Side-chain changes in a minibinder for a Jatrophihabitans winged helix-turn-helix regulator

The target was a winged helix-turn-helix transcriptional regulator from Jatrophihabitans, or possibly one domain of it.

Target sequence: MTSPTRDSTTDRPLAELFTLIGRRWTLRILWELRERTLSFNDLRRAVGGMSQSVLVTRLTELFGAGLVADVAGGYRLTPDGESLAREIGHLDAWAARWATDR

The starting binder had 92 residues: MSAEERLELADELADLARRGDDYDEEEFERLARRLGRFNRREYDRFLRKFLRRIDRILSSDDDRRVRSAVRIVIELYRVFRRSRRRRRRAAQ

Structure prediction before any mutation:
């Protein structure tokens, strides 16, 4: 399974996830798509401040990660995307407590 | 691939995207195969040029036309990612 070069590559799923969700706007896109479908233009308006080209780029990354799907009426989270959004919600709650207790 | 060749590719794909749902899939696949030699930096430069060329489409109120253009971008990304995975396997 392993090779001499494996430790310097993309074998760390958490690091890959953080690279993906650490891109500007990605967390907000995931958040806006929770439990709903939005067209491209509605999603752009809901997030705000993001150019069309940035939104397209983020969508391609989320599609490639299996987190967003193209459906009738626009874009929505896949089951994996909904699961990730729930975990982000837990982290958000943790961060809120952490910031209050500092 | 040279900077001139990347610009030509972006122009050709933009012309294809302007056809909406009527574009020729064989032409798309021929053009998309040229992404196969891109590293990440080359792909990002290409994508920036391509998105600039289709900005008016992406700004359209016509949801169907926007969706078609976005689908092309998604497919280009998938081709690029597949080519990178293939190259990494070949290098092992």
């Amino acid at each position: 399974m392993t090779s001499p070069t494996r430790d310097s590559t993309t074998d760390r799923p958490l690091a890959e996830l953080f690279t993906l969700i650490g891109r500007r706007w990605t967390l907000r896109i995931l958040w806006e798509l929770r439990e709903r479908t939005l067209s491209f233009n509605d999603l752009r308006r809901a997030v705000g401040g993001m150019s069309q080209s940035v939104l397209v780029t983020r969508l391609t990354e989320l599609f490639g990660a299996g987190l967003v799907a193209d459906v009738a009426g626009g874009y929505r989270l896949t089951p994996d995307g909904e699961s990730l959004a729930r975990e982000i919600g837990h982290l958000d709650a943790w961060a809120a407590r952490w910031a209050t207790d500092r | 691939m040279s900077a001139e060749e990347r610009l030509e590719l972006a122009d050709e794909l933009a012309d294809l995207a302007r056809r909406g749902d009527d574009y020729d899939e064989e032409e798309f696949e021929r053009l998309a195969r040229r992404l196969g030699r891109f590293n990440r930096r080359e792909y990002d430069r290409f994508l920036r040029k391509f998105l600039r060329r289709i900005d008016r489409i992406l700004s359209s109120d016509d949801d169907r036309r926007v969706r078609s253009a976005v689908r092309i971008v998604i497919e280009l990304y998938r081709v690029f990612r597949r080519s990178r995975r293939r190259r990494r396997r070949a290098a092992q």

The target site comprised helical residues (Phe40, Asn41, Gln52, Ser53, Val56, Thr57, Thr60, Glu61, Phe63, Gly64), strand residues Asp70 and Tyr75, and loops carrying Ser39 and Val71 to Gly73. The binder faced it with helices 3 and 4. All structures and changes in binding described here were predicted, and none was measured.

The first step made V66L, R67N, V70Q and R71Y in helix 4, and computed binding fell steeply. Binder Val66 and Val70 had rested on target Phe40, while both arginines had paired with target Asp70. No reliable pose emerged, plausibly because nonpolar packing and charge pairing were disturbed together.

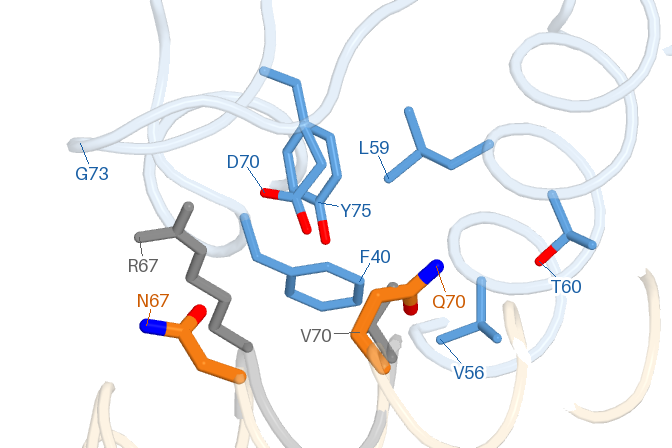
V70Q and R67N near target Phe40 and Asp70, with old side chains gray, new ones orange and target residues blue. Only one of the repeated predictions is pictured each time, with dashes for its possible hydrogen bonds; the text follows the consensus of the predictions, so the two can differ.

With D63N, V70W and R71A, the design greatly underperformed the starting one in silico. Binder Asp63 had hydrogen-bonded to target Asn41. The variant could not be placed with confidence; tryptophan may have crowded target Phe40, and alanine could not replace the salt bridge of binder Arg71.

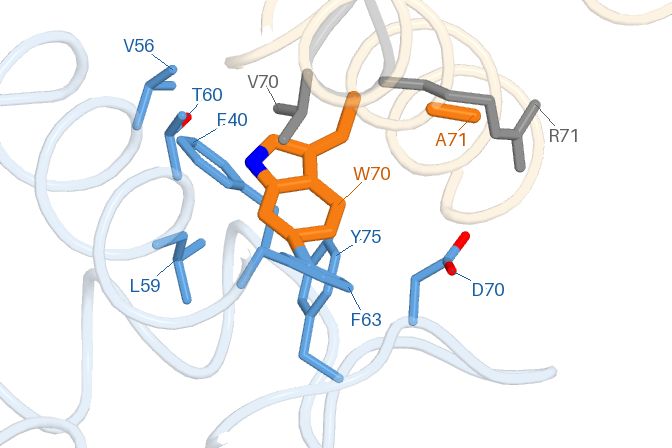
V70W and R71A near target Phe40, Phe63 and Asp70.

Predicted affinity was lower after R40A, L51F and Y77Q. Binder position 40 remained without steady contact, Phe51 still touched target Ser53 and Val56, and Gln77 still met target Thr60. The losses lay elsewhere, as binder Asp63 released target Asn41 and binder Arg67 released target Asp70 and Val71, suggesting an indirect effect.

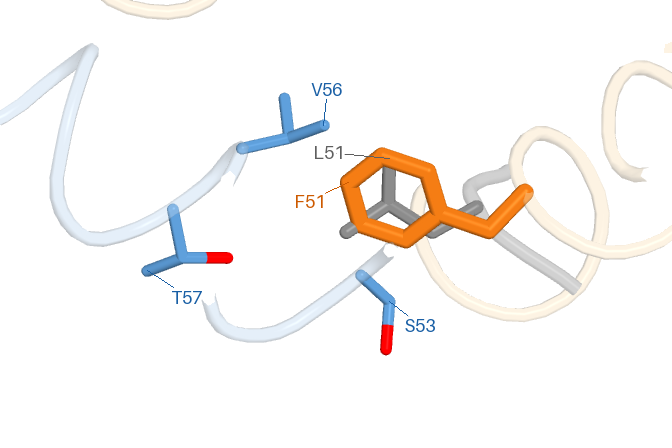
L51F beside target Ser53, Val56 and Thr57.

R40K, L51E and L58F, all in helix 3, sent computed binding sharply down. Both leucines had lain against target Val56. Without a dependable pose the cause was uncertain, although a carboxylate is costly to bury against a valine, and phenylalanine needs more room than leucine.

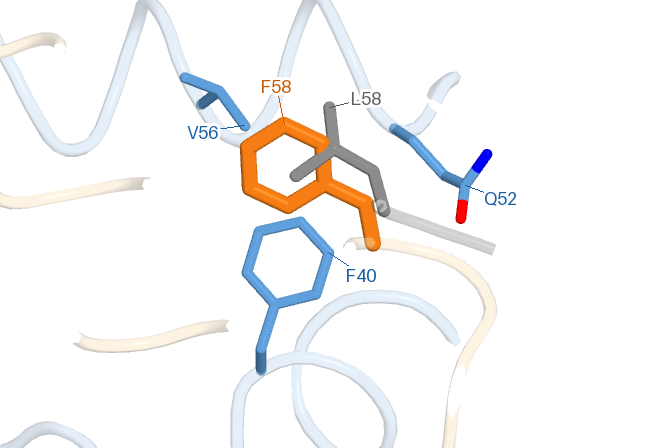
L58F beside target Phe40, Gln52 and Val56.

The modelled interface deteriorated severely with D55W, S60D and Y77L. Binder Asp55 had grazed target Gln52, the backbone of loop residue Ser60 had bonded to target Asn41, and Tyr77 had leaned on target Thr60. No convincing complex formed, leaving the cause unresolved.

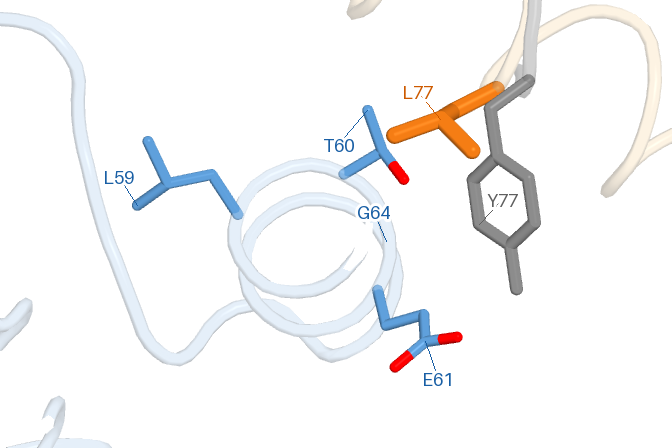
Y77L near target Thr60 and Glu61, with the variant laid onto the earlier pose.

A variant with D63E, V73A and Y77R in helix 4 outperformed the starting design in silico. Binder Glu63 only brushed target Ser39, giving up the bond to Asn41, and Ala73 kept little of the valine's packing on target Val56 and Thr60. Binder Arg77, however, lay along target Thr60 and also Glu61, whose negative charge may have suited it, while binder Leu58 gained target Phe40. No single change could be credited, and all three were carried into the best design so far.

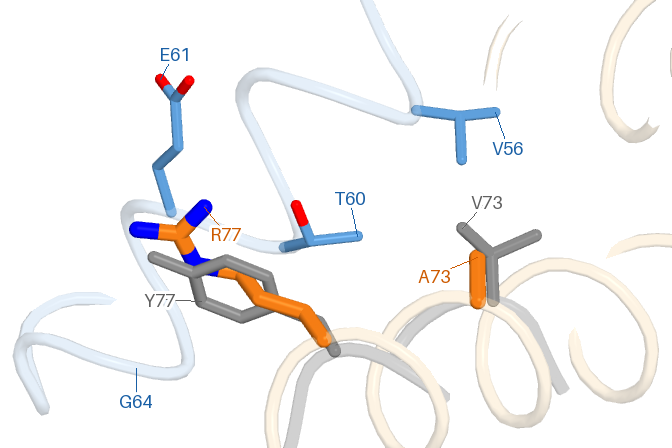
Y77R and V73A near target Val56, Thr60 and Glu61.

Next came L58R, S59T and A73V, for which predicted affinity was much lower. Binder Val73 recovered its packing, but Arg58 abandoned the leucine's contacts with target Phe40, Gln52 and Val56, and Thr59 lost the serine's hydrogen bonds to target Gln52. That largely nonpolar patch was probably a poor home for a charge.

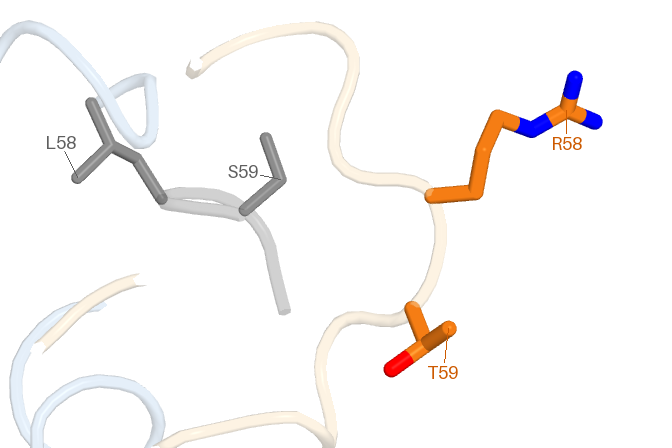
L58R and S59T, with the old binder laid onto the new pose and no target residue close enough to draw.

Computed binding was essentially unchanged by R67H, I74R and R77D, which were not adopted. Binder His67 packed on target Asp70 and Tyr75 but lost the arginine's salt bridge and its bond to the target Val71 backbone. Binder Arg74 bridged to Asp70 instead, while keeping the isoleucine's contact with target Phe63. Binder Asp77 lost target Glu61, whereas binder Glu63 gained a hydrogen bond to target Ser39, so gains and losses may have cancelled.

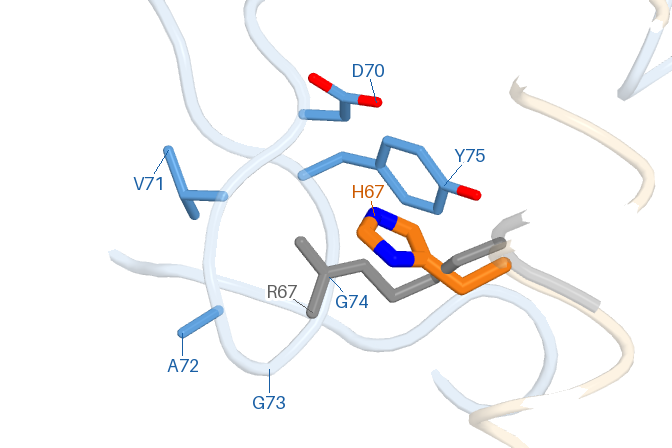
R67H near target Asp70, Val71 and Tyr75.

E63V, R71K, A73S and R85Q, all in helix 4, made the modelled interface deteriorate markedly. Binder Val63 lost touch with target Ser39, and Lys71, although still positive, did not keep the salt bridge to target Asp70. Contacts at binder positions 73 and 85 remained faint or absent. Arginine's longer reach and forked tip may have mattered as well as its charge.

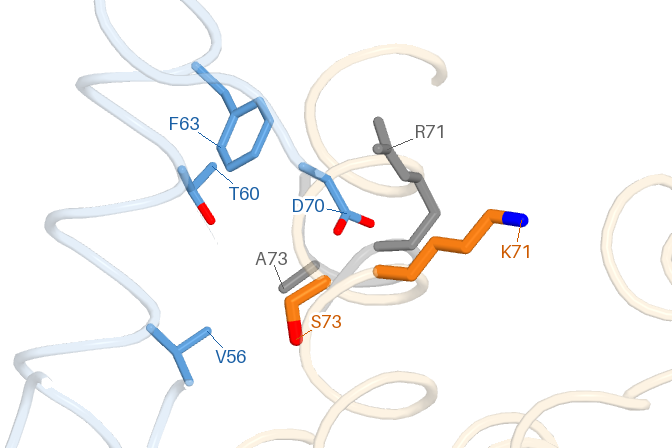
A73S and R71K near target Val56, Thr60 and Asp70.

The step combining L58Q, S59L, R85N and Q92L underperformed in silico. Binder Gln58 left the patch that leucine had covered, Leu59 replaced hydrogen bonds to target Gln52 with packing, and positions 85 and 92 had no lasting contact. The pose shifted and binder Leu51 lost target Val56. New hydrogen bonds from binder Ile54 and Asp55 apparently did not compensate.

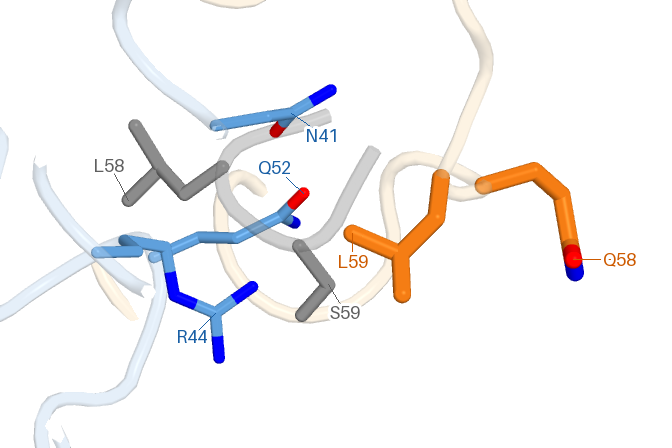
L58Q and S59L near target Asn41, Arg44 and Gln52, with the old binder laid onto the new pose.

Computed binding also went down with L51M, L58I, S59D and R77E. In a shifted pose, binder Met51 added target Gln52, while Ile58 kept target Phe40 but left Gln52 and Val56. Binder Asp59 lost the bonds to target Gln52, and Glu77 traded target Glu61 for Thr57, perhaps through repulsion. Binder Val66 came off target Phe40, so the new contacts came at the expense of established ones.

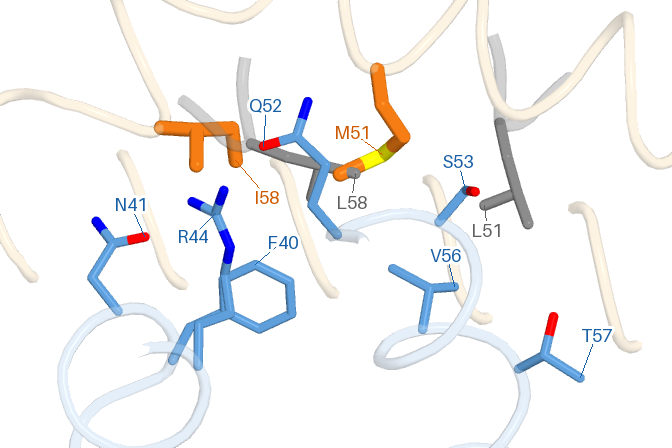
L58I and L51M near target Phe40, Gln52, Ser53 and Val56.

Predicted affinity was far lower for L58M, V70T, R71M and R77M, with no trustworthy pose. Binder Val70 had sat against target Phe40 and Tyr75, where threonine would offer a similar shape but a polar hydroxyl. The methionines at 71 and 77 also removed positive charges facing target Asp70 and Glu61.

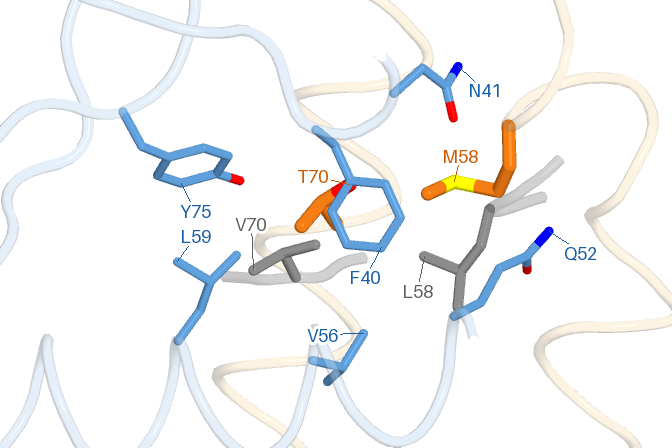
L58M and V70T near target Phe40, Val56 and Tyr75.

With K49D, D61G, V66I and I74R, the modelled interface improved. Binder position 49, in helix 3, stayed out of contact, and loop residue Gly61 just reached target Asn41. Binder Ile66 stayed on target Phe40, and Arg74 kept target Phe63 but lost Thr60, this time without a salt bridge. Although binder Leu58 lost target Phe40, binder Glu63 gained hydrogen bonds to target Ser39 and the Phe40 backbone. Glycine's flexibility may have helped it settle, though the Ser39 bond had also appeared in the earlier I74R variant. All four changes entered the best design so far.

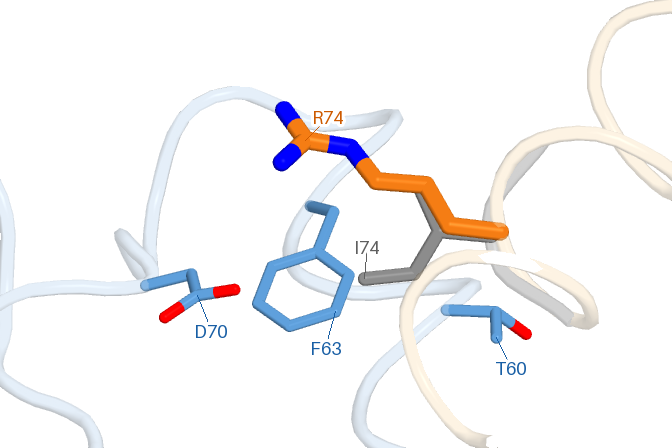
I74R near target Thr60, Phe63 and Asp70.

L47Q, I54L and A69V left predicted affinity about level and were not kept. Binder Gln47, in helix 3, packed on target Thr57, which leucine had only skimmed, while positions 54 and 69 had no steady contact before or after. These positions seemed peripheral.

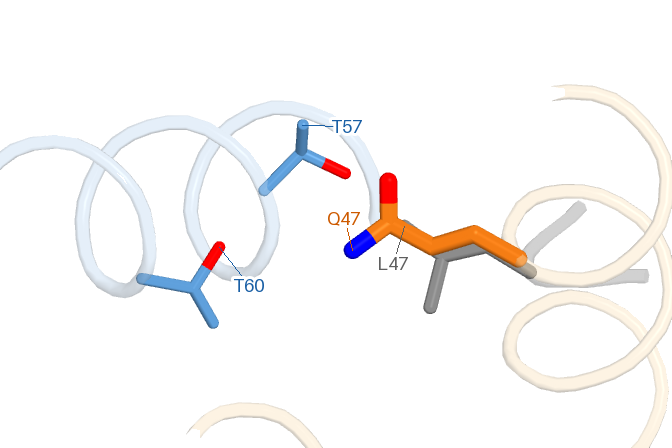
L47Q beside target Thr57 and Thr60.

After L51Q, V70S and R77Q, computed binding dropped heavily and no pose was dependable. Binder Val70 had been nestled among target Phe40, Phe63 and Tyr75, an aromatic cluster that a small, polar serine would be expected to fill poorly. The glutamines also removed a nonpolar side chain from target Val56 and a positive one from beside target Glu61.

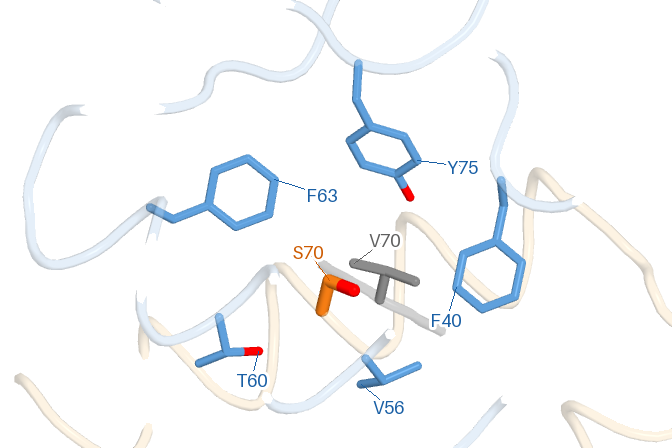
V70S among target Phe40, Phe63 and Tyr75.

The design with S60D, E63L and R71N underperformed badly in silico. Binder position 60 had no steady contact in either form. Binder Leu63 lost the glutamate's hydrogen bonds to target Ser39, Phe40 and Asn41, and Asn71 lost the salt bridge to target Asp70. Removing these polar anchors together probably explained the decline.

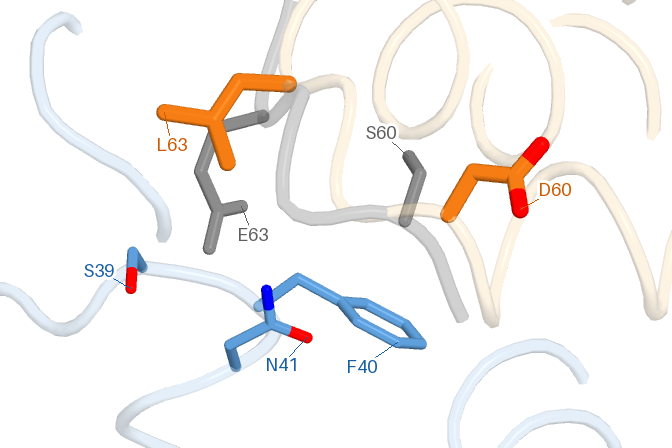
E63L and S60D near target Ser39, Phe40 and Asn41.

The best design overall carried K49D, D61G, D63E, V66I, V73A, I74R and Y77R. Its interface was confidently modelled, and its predicted affinity was far higher than at the start.

Final sequence: MSAEERLELADELADLARRGDDYDEEEFERLARRLGRFNRREYDRFLRDFLRRIDRILSSGDERRIRSAVRIARELRRVFRRSRRRRRRAAQ

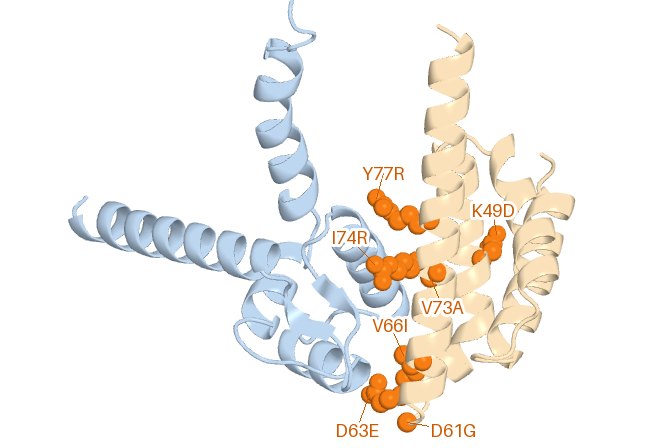
The final complex, with the target pale blue, the binder pale orange and side chains differing from the start as orange spheres.

Because changes always came in groups, each positional preference remained an inference. The predictions favored a nonpolar center: binder Leu51 and Leu58 on target Val56, valine or isoleucine at binder position 66 on target Phe40, and binder Val70 among the target's aromatic rings. Around it, they favored binder Glu63 bonding to target Ser39, Phe40 and Asn41, binder Arg67 and Arg71 pairing with target Asp70, binder Arg74 on target Phe63, and binder Arg77 along target Thr60 and Glu61. They argued against polar or bulky replacements at binder positions 51, 58 and 70, nonpolar side chains at 63, and any of the tested substitutes for Arg71, even lysine.